Researcher: The target is a STAS/SEC14 domain-containing protein from Paenibacillus: MILFDSKHGEVAWDEELKAVIIEWKGFAYGEEFQLIMLKGIEWIKKMKSNRLLMDARKGSAIKPDDQEWIARHFVQRAYGNGLRHFAMVLPQSMIAKLSLDRAVNQLGVLPYQLVNFSDMKEARHWVAETPAVAKAN

The starting design is a 74-residue minibinder: SPEIEYDDGSYSMEELDEIFQEIVKNKSLTKTLEVKIITPAGTTFRAVLIPKDGIITVELYDEKGENVLNVSAN

Predicted complex (target, then binder):
């Protein structure tokens, strides 16, 4: 089910995986990049999921200011919205990989699990086996 | 002004990545190279590939001249 669609990215709900899927379609940066990221975790909360699959295979670089925004703002908000298991399917582009490496290196210790994959099938399999939303005691 | 080589063609982001990979692999860039990038969405960028001390840097500038990408490899 498509939840949000733009020319540089799509946010969808996968009923089989019980996961939000973000698909990058090119080089988004600034306001559009941040909006797509925030839509993804908005729907994590609305669907009461803890699973995000980010398909970055056709994605591009991450603008330096957006790398800082991820570290300072996105990570805490994602965790607060319920994110616990984050699968990243890596971009094919060398430029995008180098940019992603720089972004990830700024994050330090994450409050949720982030795992990288080169293969969409492996990422989907991994997501399907992550623990369901746990009840607080 | 530093000597810059200009390419008259327009390239996709994928083609820029292929150019970068080939240059890094072959160590084949000796002068700064400037190319125009056009995305499927119609957005344009000025891409500048800079050889310095064995490192190739890619810088991307939007239509307002703002730097939106800076990555390097050797």
């Amino acid at each position: 089910m498509i939840l949000f669609d733009s020319k540089h990215g799509e946010v969808a709900w996968d009923e089989e995986l019980k996961a939000v899927i973000i698909e990058w379609k090119g080089f988004a940066y600034g306001e559009e990049f941040q909006l797509i990221m925030l839509k993804g975790i908005e729907w994590i909360k609305k669907m009461k999921s803890n699973r995000l699959l980010m398909d970055a295979r056709k994605g591009s670089a991450i603008k330096p200011d957006d790398q800082e925004w991820i570290a300072r703002h996105f990570v805490q908000r994602a965790y607060g919205n319920g994110l616990r298991h984050f699968a990243m399917v890596l971009p094919q582009s060398m430029i995008a990989k180098l940019s992603l490496d720089r972004a990830v290196n700024q994050l330090g210790v994450l409050p949720y699990q982030l795992v990288n994959f080169s293969d969409m099938k492996e990422a989907r399999h991994w997501v399907a086996e992550t623990p369901a939303v746990a009840k607080a005691n | 002004s530093p000597e810059i080589e200009y390419d008259d063609g327009s390239y996709s982001m994928e083609e820029l990545d292929e150019i970068f990979q080939e240059i890094v692999k072959n160590k084949s860039l000796t002068k700064t190279l400037e190319v125009k990038i056009i995305t499927p969405a119609g957005t344009t960028f000025r891409a500048v590939l800079i050889p310095k001390d064995g490192i190739i840097t890619v810088e991307l500038y939007d239509e307002k001249g703002e730097n939106v990408l800076n990555v390097s490899a050797n």

Where do they meet?

Modeller: The binder's first helix lies against the target's S93, M94, I95 and L98. Its strands and loops reach the target's aromatic F27 and Y29 and charged K7, K63 and R102. All structures and effects on binding here come from prediction, not laboratory testing. Each variant is compared with the parent, the best design so far.

Researcher: In the binder's fifth strand, V68 touches the target's F27, Y29 and K63, and N70 makes a backbone hydrogen bond to its R102. What does V68G/N70K do?

Modeller: It is expected to reduce affinity, so the parent stays. K70 keeps the bond, but G68 only grazes the target's P64, and binder E66 loses its salt bridge to K63. Removing valine's hydrophobic side chain probably hurts, though neither swap is isolated.

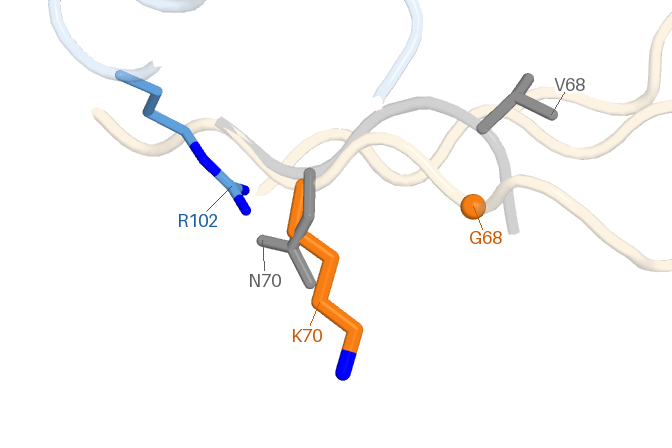
V68G/N70K near target R102, with the old binder laid onto the new pose, old side chains gray, new ones orange and target residues blue. These views use one predicted model apiece and draw its polar contacts as dashes; the description keeps to bonds found in a majority of the models.

Researcher: F20, on the binder's first helix, rests against the target's M94, I95 and L98. What about F20L?

Modeller: Affinity is expected to fall, and the swap is dropped. Leucine touches M94 and I95 but not L98, suggesting that the ring's longer reach helps in this parent.

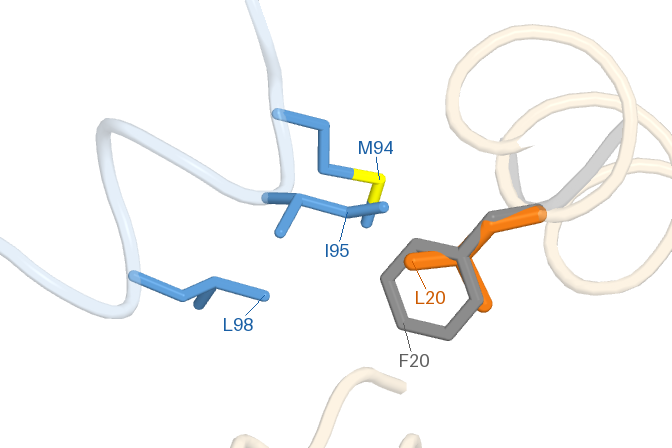
F20L beside target M94, I95 and L98.

Researcher: And F20V/L69W? The binder's fifth-strand L69 contacts the target's A61 and I95.

Modeller: The pair is expected to reduce affinity sharply and is discarded. No reliable pose emerges. Valine may leave a gap, or tryptophan may crowd the site.

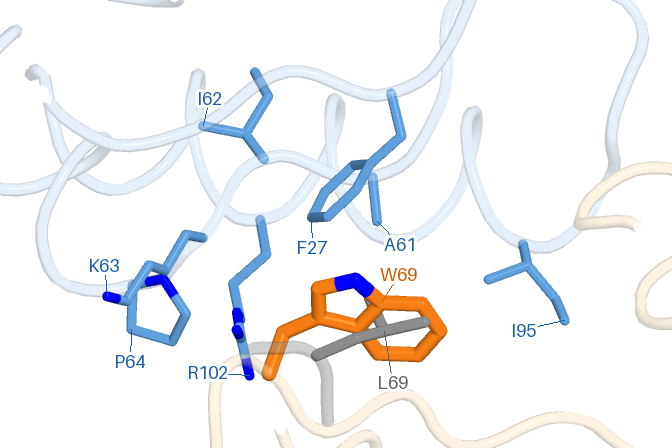
L69W among target F27, A61, I62, K63, P64, I95 and R102.

Researcher: Y6H/N70L changes a first-strand tyrosine with no stable target contact and the asparagine bonded to the target's R102. How does it fare?

Modeller: It is expected to enhance affinity and becomes the parent. H6 has no stable contact either, L70 retains the bond, and binder E66 now also nestles against the target's K63. A backbone bond doesn't need asparagine's side chain, but these contacts hardly explain the gain.

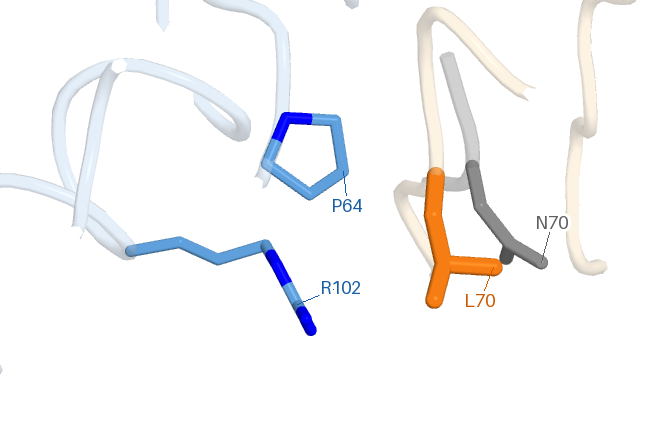
N70L with target P64 and R102.

Researcher: The binder's helical Q21 leans on the target's M94. What happens with Q21A?

Modeller: This single swap is expected to reduce affinity greatly, so Q21 stays. Alanine scarcely reaches M94, and binder D17 loses its packing against the target's I95. Although glutamine has a polar tip, its length probably helps cover the methionine and seat the helix.

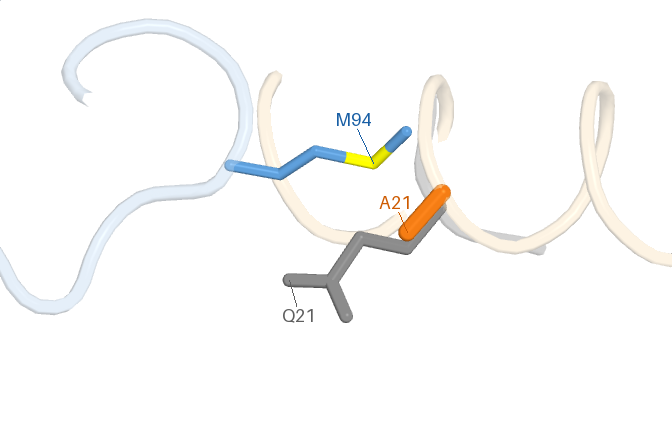
Q21A next to target M94.

Researcher: Consider F45V/V71Y. Third-strand F45 meets the target's F27 and Y29, while fifth-strand V71 meets its I95, L98 and S99.

Modeller: A large reduction in affinity is expected, with no dependable pose, and the parent stands. Valine may cover the target's rings poorly, and tyrosine may be too bulky against its helix. Either could be responsible.

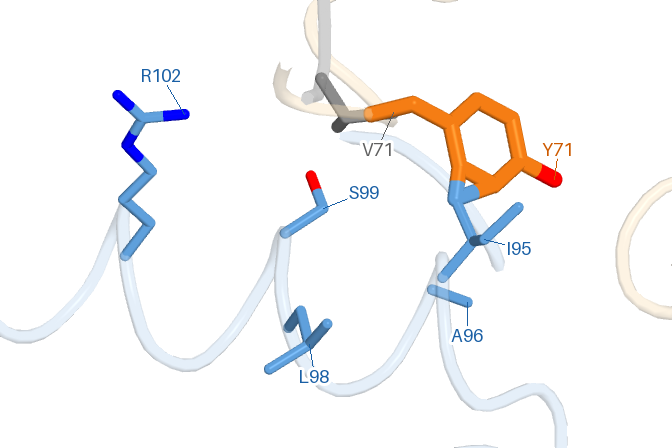
V71Y alongside target I95, A96, L98, S99 and R102.

Researcher: What about A41E/L60F/V68Y? The binder's loop residue A41 brushes the target's K7, fourth-strand L60 touches its F27, and V68 touches F27, Y29 and K63.

Modeller: These swaps are expected to reduce affinity steeply, and none is kept. E41 meets the target's H8, F60 has no lasting contact, and Y68 lies against its K63 and P64. Binder F45 also loses Y29. The larger rings seem to pull the binder away from the target's aromatic patch.

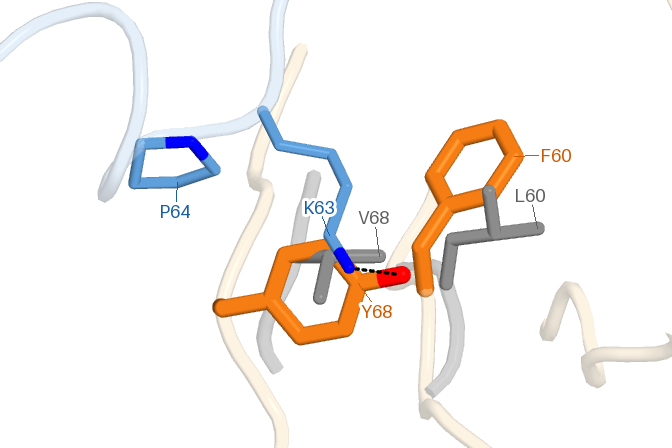
V68Y and L60F with target K63 and P64, the old binder laid onto the new pose.

Researcher: In M13F/A41D/L69I, the binder's helical M13 starts out grazing the target's F27 and S60, A41 grazing K7, and L69 touching A61 and I95. What is predicted?

Modeller: The variant is expected to enhance affinity, and all three swaps carry forward. F13 and I69 both settle against the target's F27, with I69 keeping A61. D41 forms a salt bridge with K7, and binder D62 gains a hydrogen bond to Y29, although L70 loses its bond to R102. Better burial of F27 and the charge pairing plausibly help, but no swap can take sole credit.

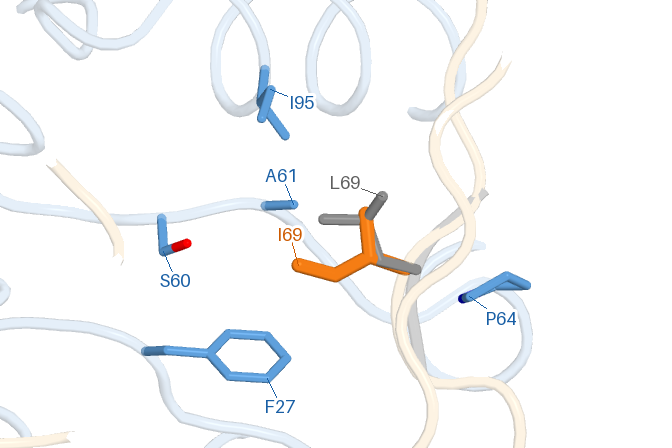
L69I amid target F27, S60, A61, P64 and I95.

Researcher: How about F20L/L60F/A73V? Binder F20 still covers the target's M94, I95 and L98, L60 now only skims F27, and fifth-strand A73 skims M94 and L98.

Modeller: Affinity is expected to drop heavily, so the parent remains. Without a trustworthy pose, the cause is unclear. Both variants containing L60F fare badly, which makes it a suspect, though it never appears alone.

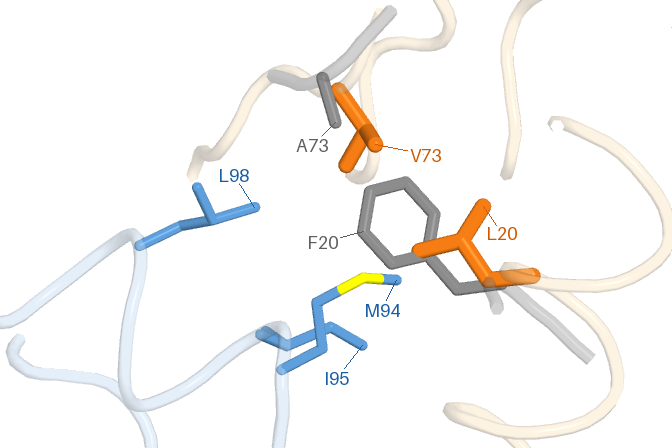
F20L and A73V facing target M94, I95 and L98.

Researcher: N67, in a binder loop, lightly touches the target's K63 and P64. What does N67L do?

Modeller: It is expected to enhance affinity, giving a new parent. Leucine touches the same residues just as lightly, but binder L70 regains its backbone bond to the target's R102. The benefit may be indirect, through how the loop positions the following strand.

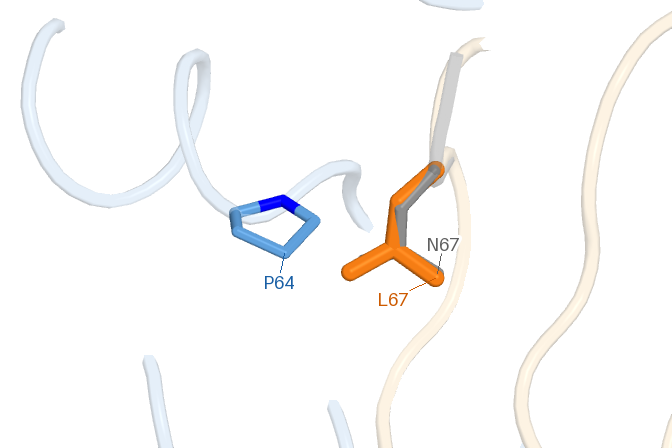
N67L near target P64.

Researcher: G9L/I19L/K52E alters a binder loop, the first helix and the third strand, all at positions without persistent target contacts. What follows?

Modeller: Affinity is expected to stay about the same, and the swaps aren't adopted. The new residues don't engage the target either, which probably explains why even a charge reversal is tolerated.

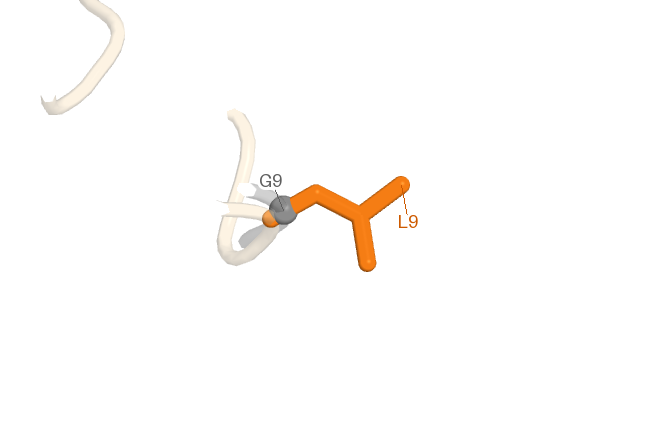
G9L, with no target residue close enough to draw.

Researcher: What about F20L alone in this parent, where the ring still contacts the target's M94, I95 and L98?

Modeller: This time little change in affinity is expected, and F20 stays. Leucine again misses L98, and binder V71 loses I95. The swaps gained since the starting design may cushion those losses, though the contacts don't show how.

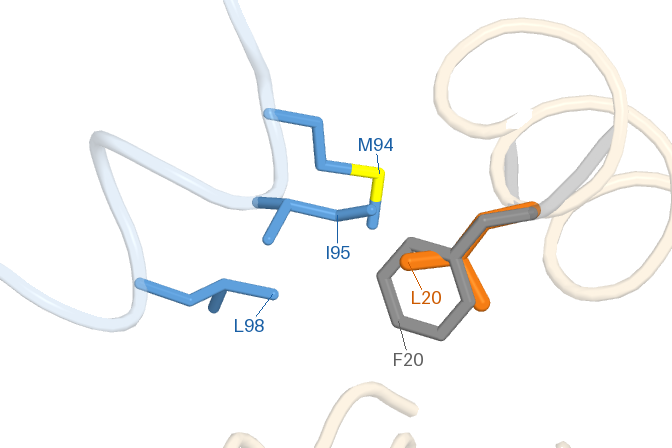
F20L against target M94, I95 and L98.

Researcher: And G9L/A73D? Binder G9 has no regular partner, and A73 brushes the target's M94 and L98.

Modeller: The pair is expected to leave affinity roughly unchanged and is set aside. L9 finds no partner, and D73 just brushes L98. Position 73 may be peripheral enough to accept a charge here.

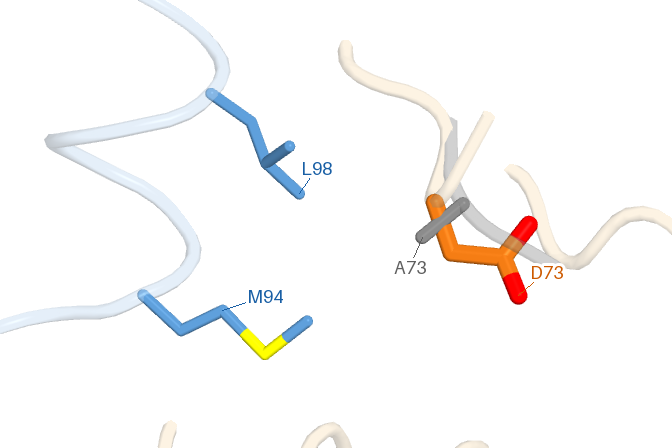
A73D with target M94 and L98.

Researcher: F20L/L49F/S72L combines the swap facing the target's M94, I95 and L98 with two in the binder's strands. L49 has no stable target contact, and S72 grazes L98. What is the outcome?

Modeller: It is expected to reduce affinity, leaving the parent in place. L20 lacks the L98 contact, F49 stays off the target, and L72 only skims its L98 and R102. Since F20L alone is tolerated in this parent, the added bulk probably contributes, but the contacts offer little explanation.

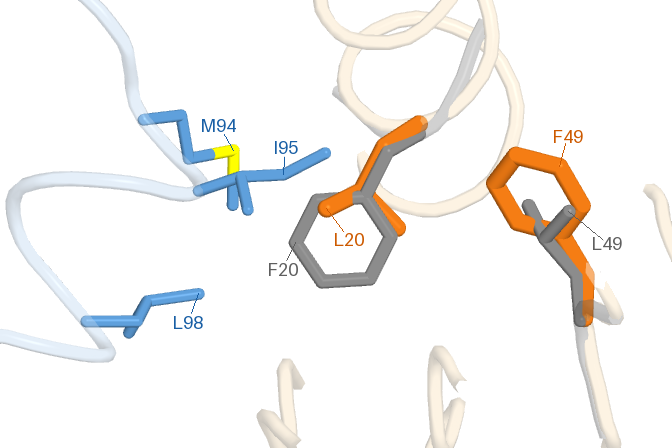
F20L and L49F, with target M94, I95 and L98.

Researcher: What about F20L/A73D? Both binder positions face the target's M94 and L98, A73 only lightly, and F20 also touches I95.

Modeller: Together they are expected to reduce affinity severely, and neither is kept. L20 misses L98, binder V71 loses I95, and D73 grazes M94 and L98. Each swap is tolerated in an earlier variant of this parent, so the harm seems to lie in the combination. Thinner packing may make a charge beside the hydrophobic patch harder to bear.

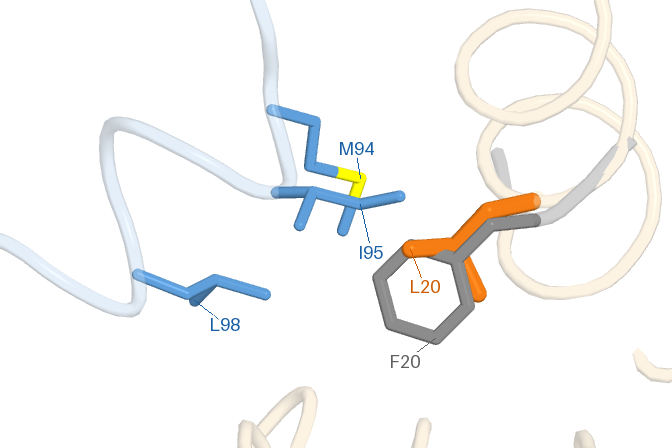
F20L opposite target M94, I95 and L98.

Researcher: And G9L/E15A, at binder loop and helix positions that lack steady target contacts?

Modeller: No appreciable shift in affinity is expected, so the parent holds. Neither new side chain engages the target, which fits the indifference.

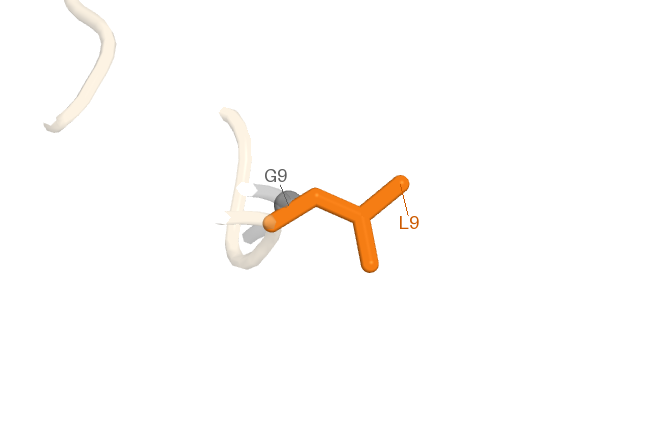
G9L, with no target residue within drawing range.

Researcher: Which design comes out best overall?

Modeller: The one carrying Y6H/M13F/A41D/N67L/L69I/N70L. Its predicted interface is confident, and it is expected to enhance affinity greatly over the start. Its sequence is: SPEIEHDDGSYSFEELDEIFQEIVKNKSLTKTLEVKIITPDGTTFRAVLIPKDGIITVELYDEKGELVILVSAN

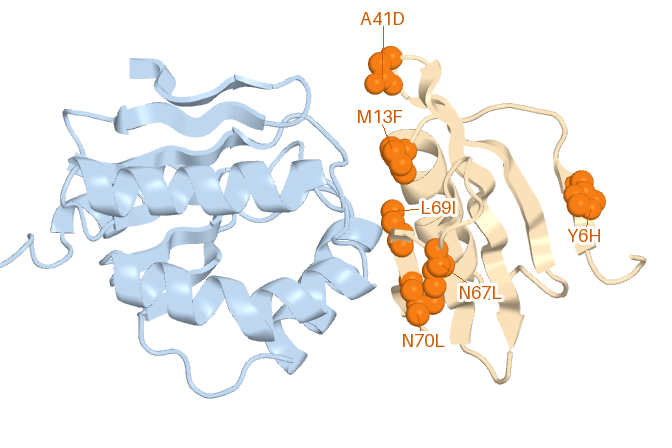
The whole final complex, with the target pale blue, the binder pale orange and side chains that differ from the start as orange spheres.

Researcher: What does this target want from a binder?

Modeller: The predictions favor hydrophobic cover over two patches. The target's M94, I95 and L98 are covered between them by binder L16, F20, V24 and compact V71, with a long side chain such as Q21 over M94. The target's F27 takes aromatic F13 and F45 and branched V68 and I69, with F45 and V68 also covering Y29.

Around these patches, the favored design pairs acidic binder D41 and E66 with the target's K7 and K63. Binder D17 hydrogen-bonds to the target's S93 and the backbone of M94 and I95, D62 to Y29, and the backbone at 70 to R102. Leucine is preferred to asparagine at binder position 67.

The predictions discourage alanine at 21, and leucine at 20 combined with aspartate at 73. Less certainly, since these come only with other swaps, they argue against shrinking F45 or V68 and against large rings at 60, 68, 69 or 71.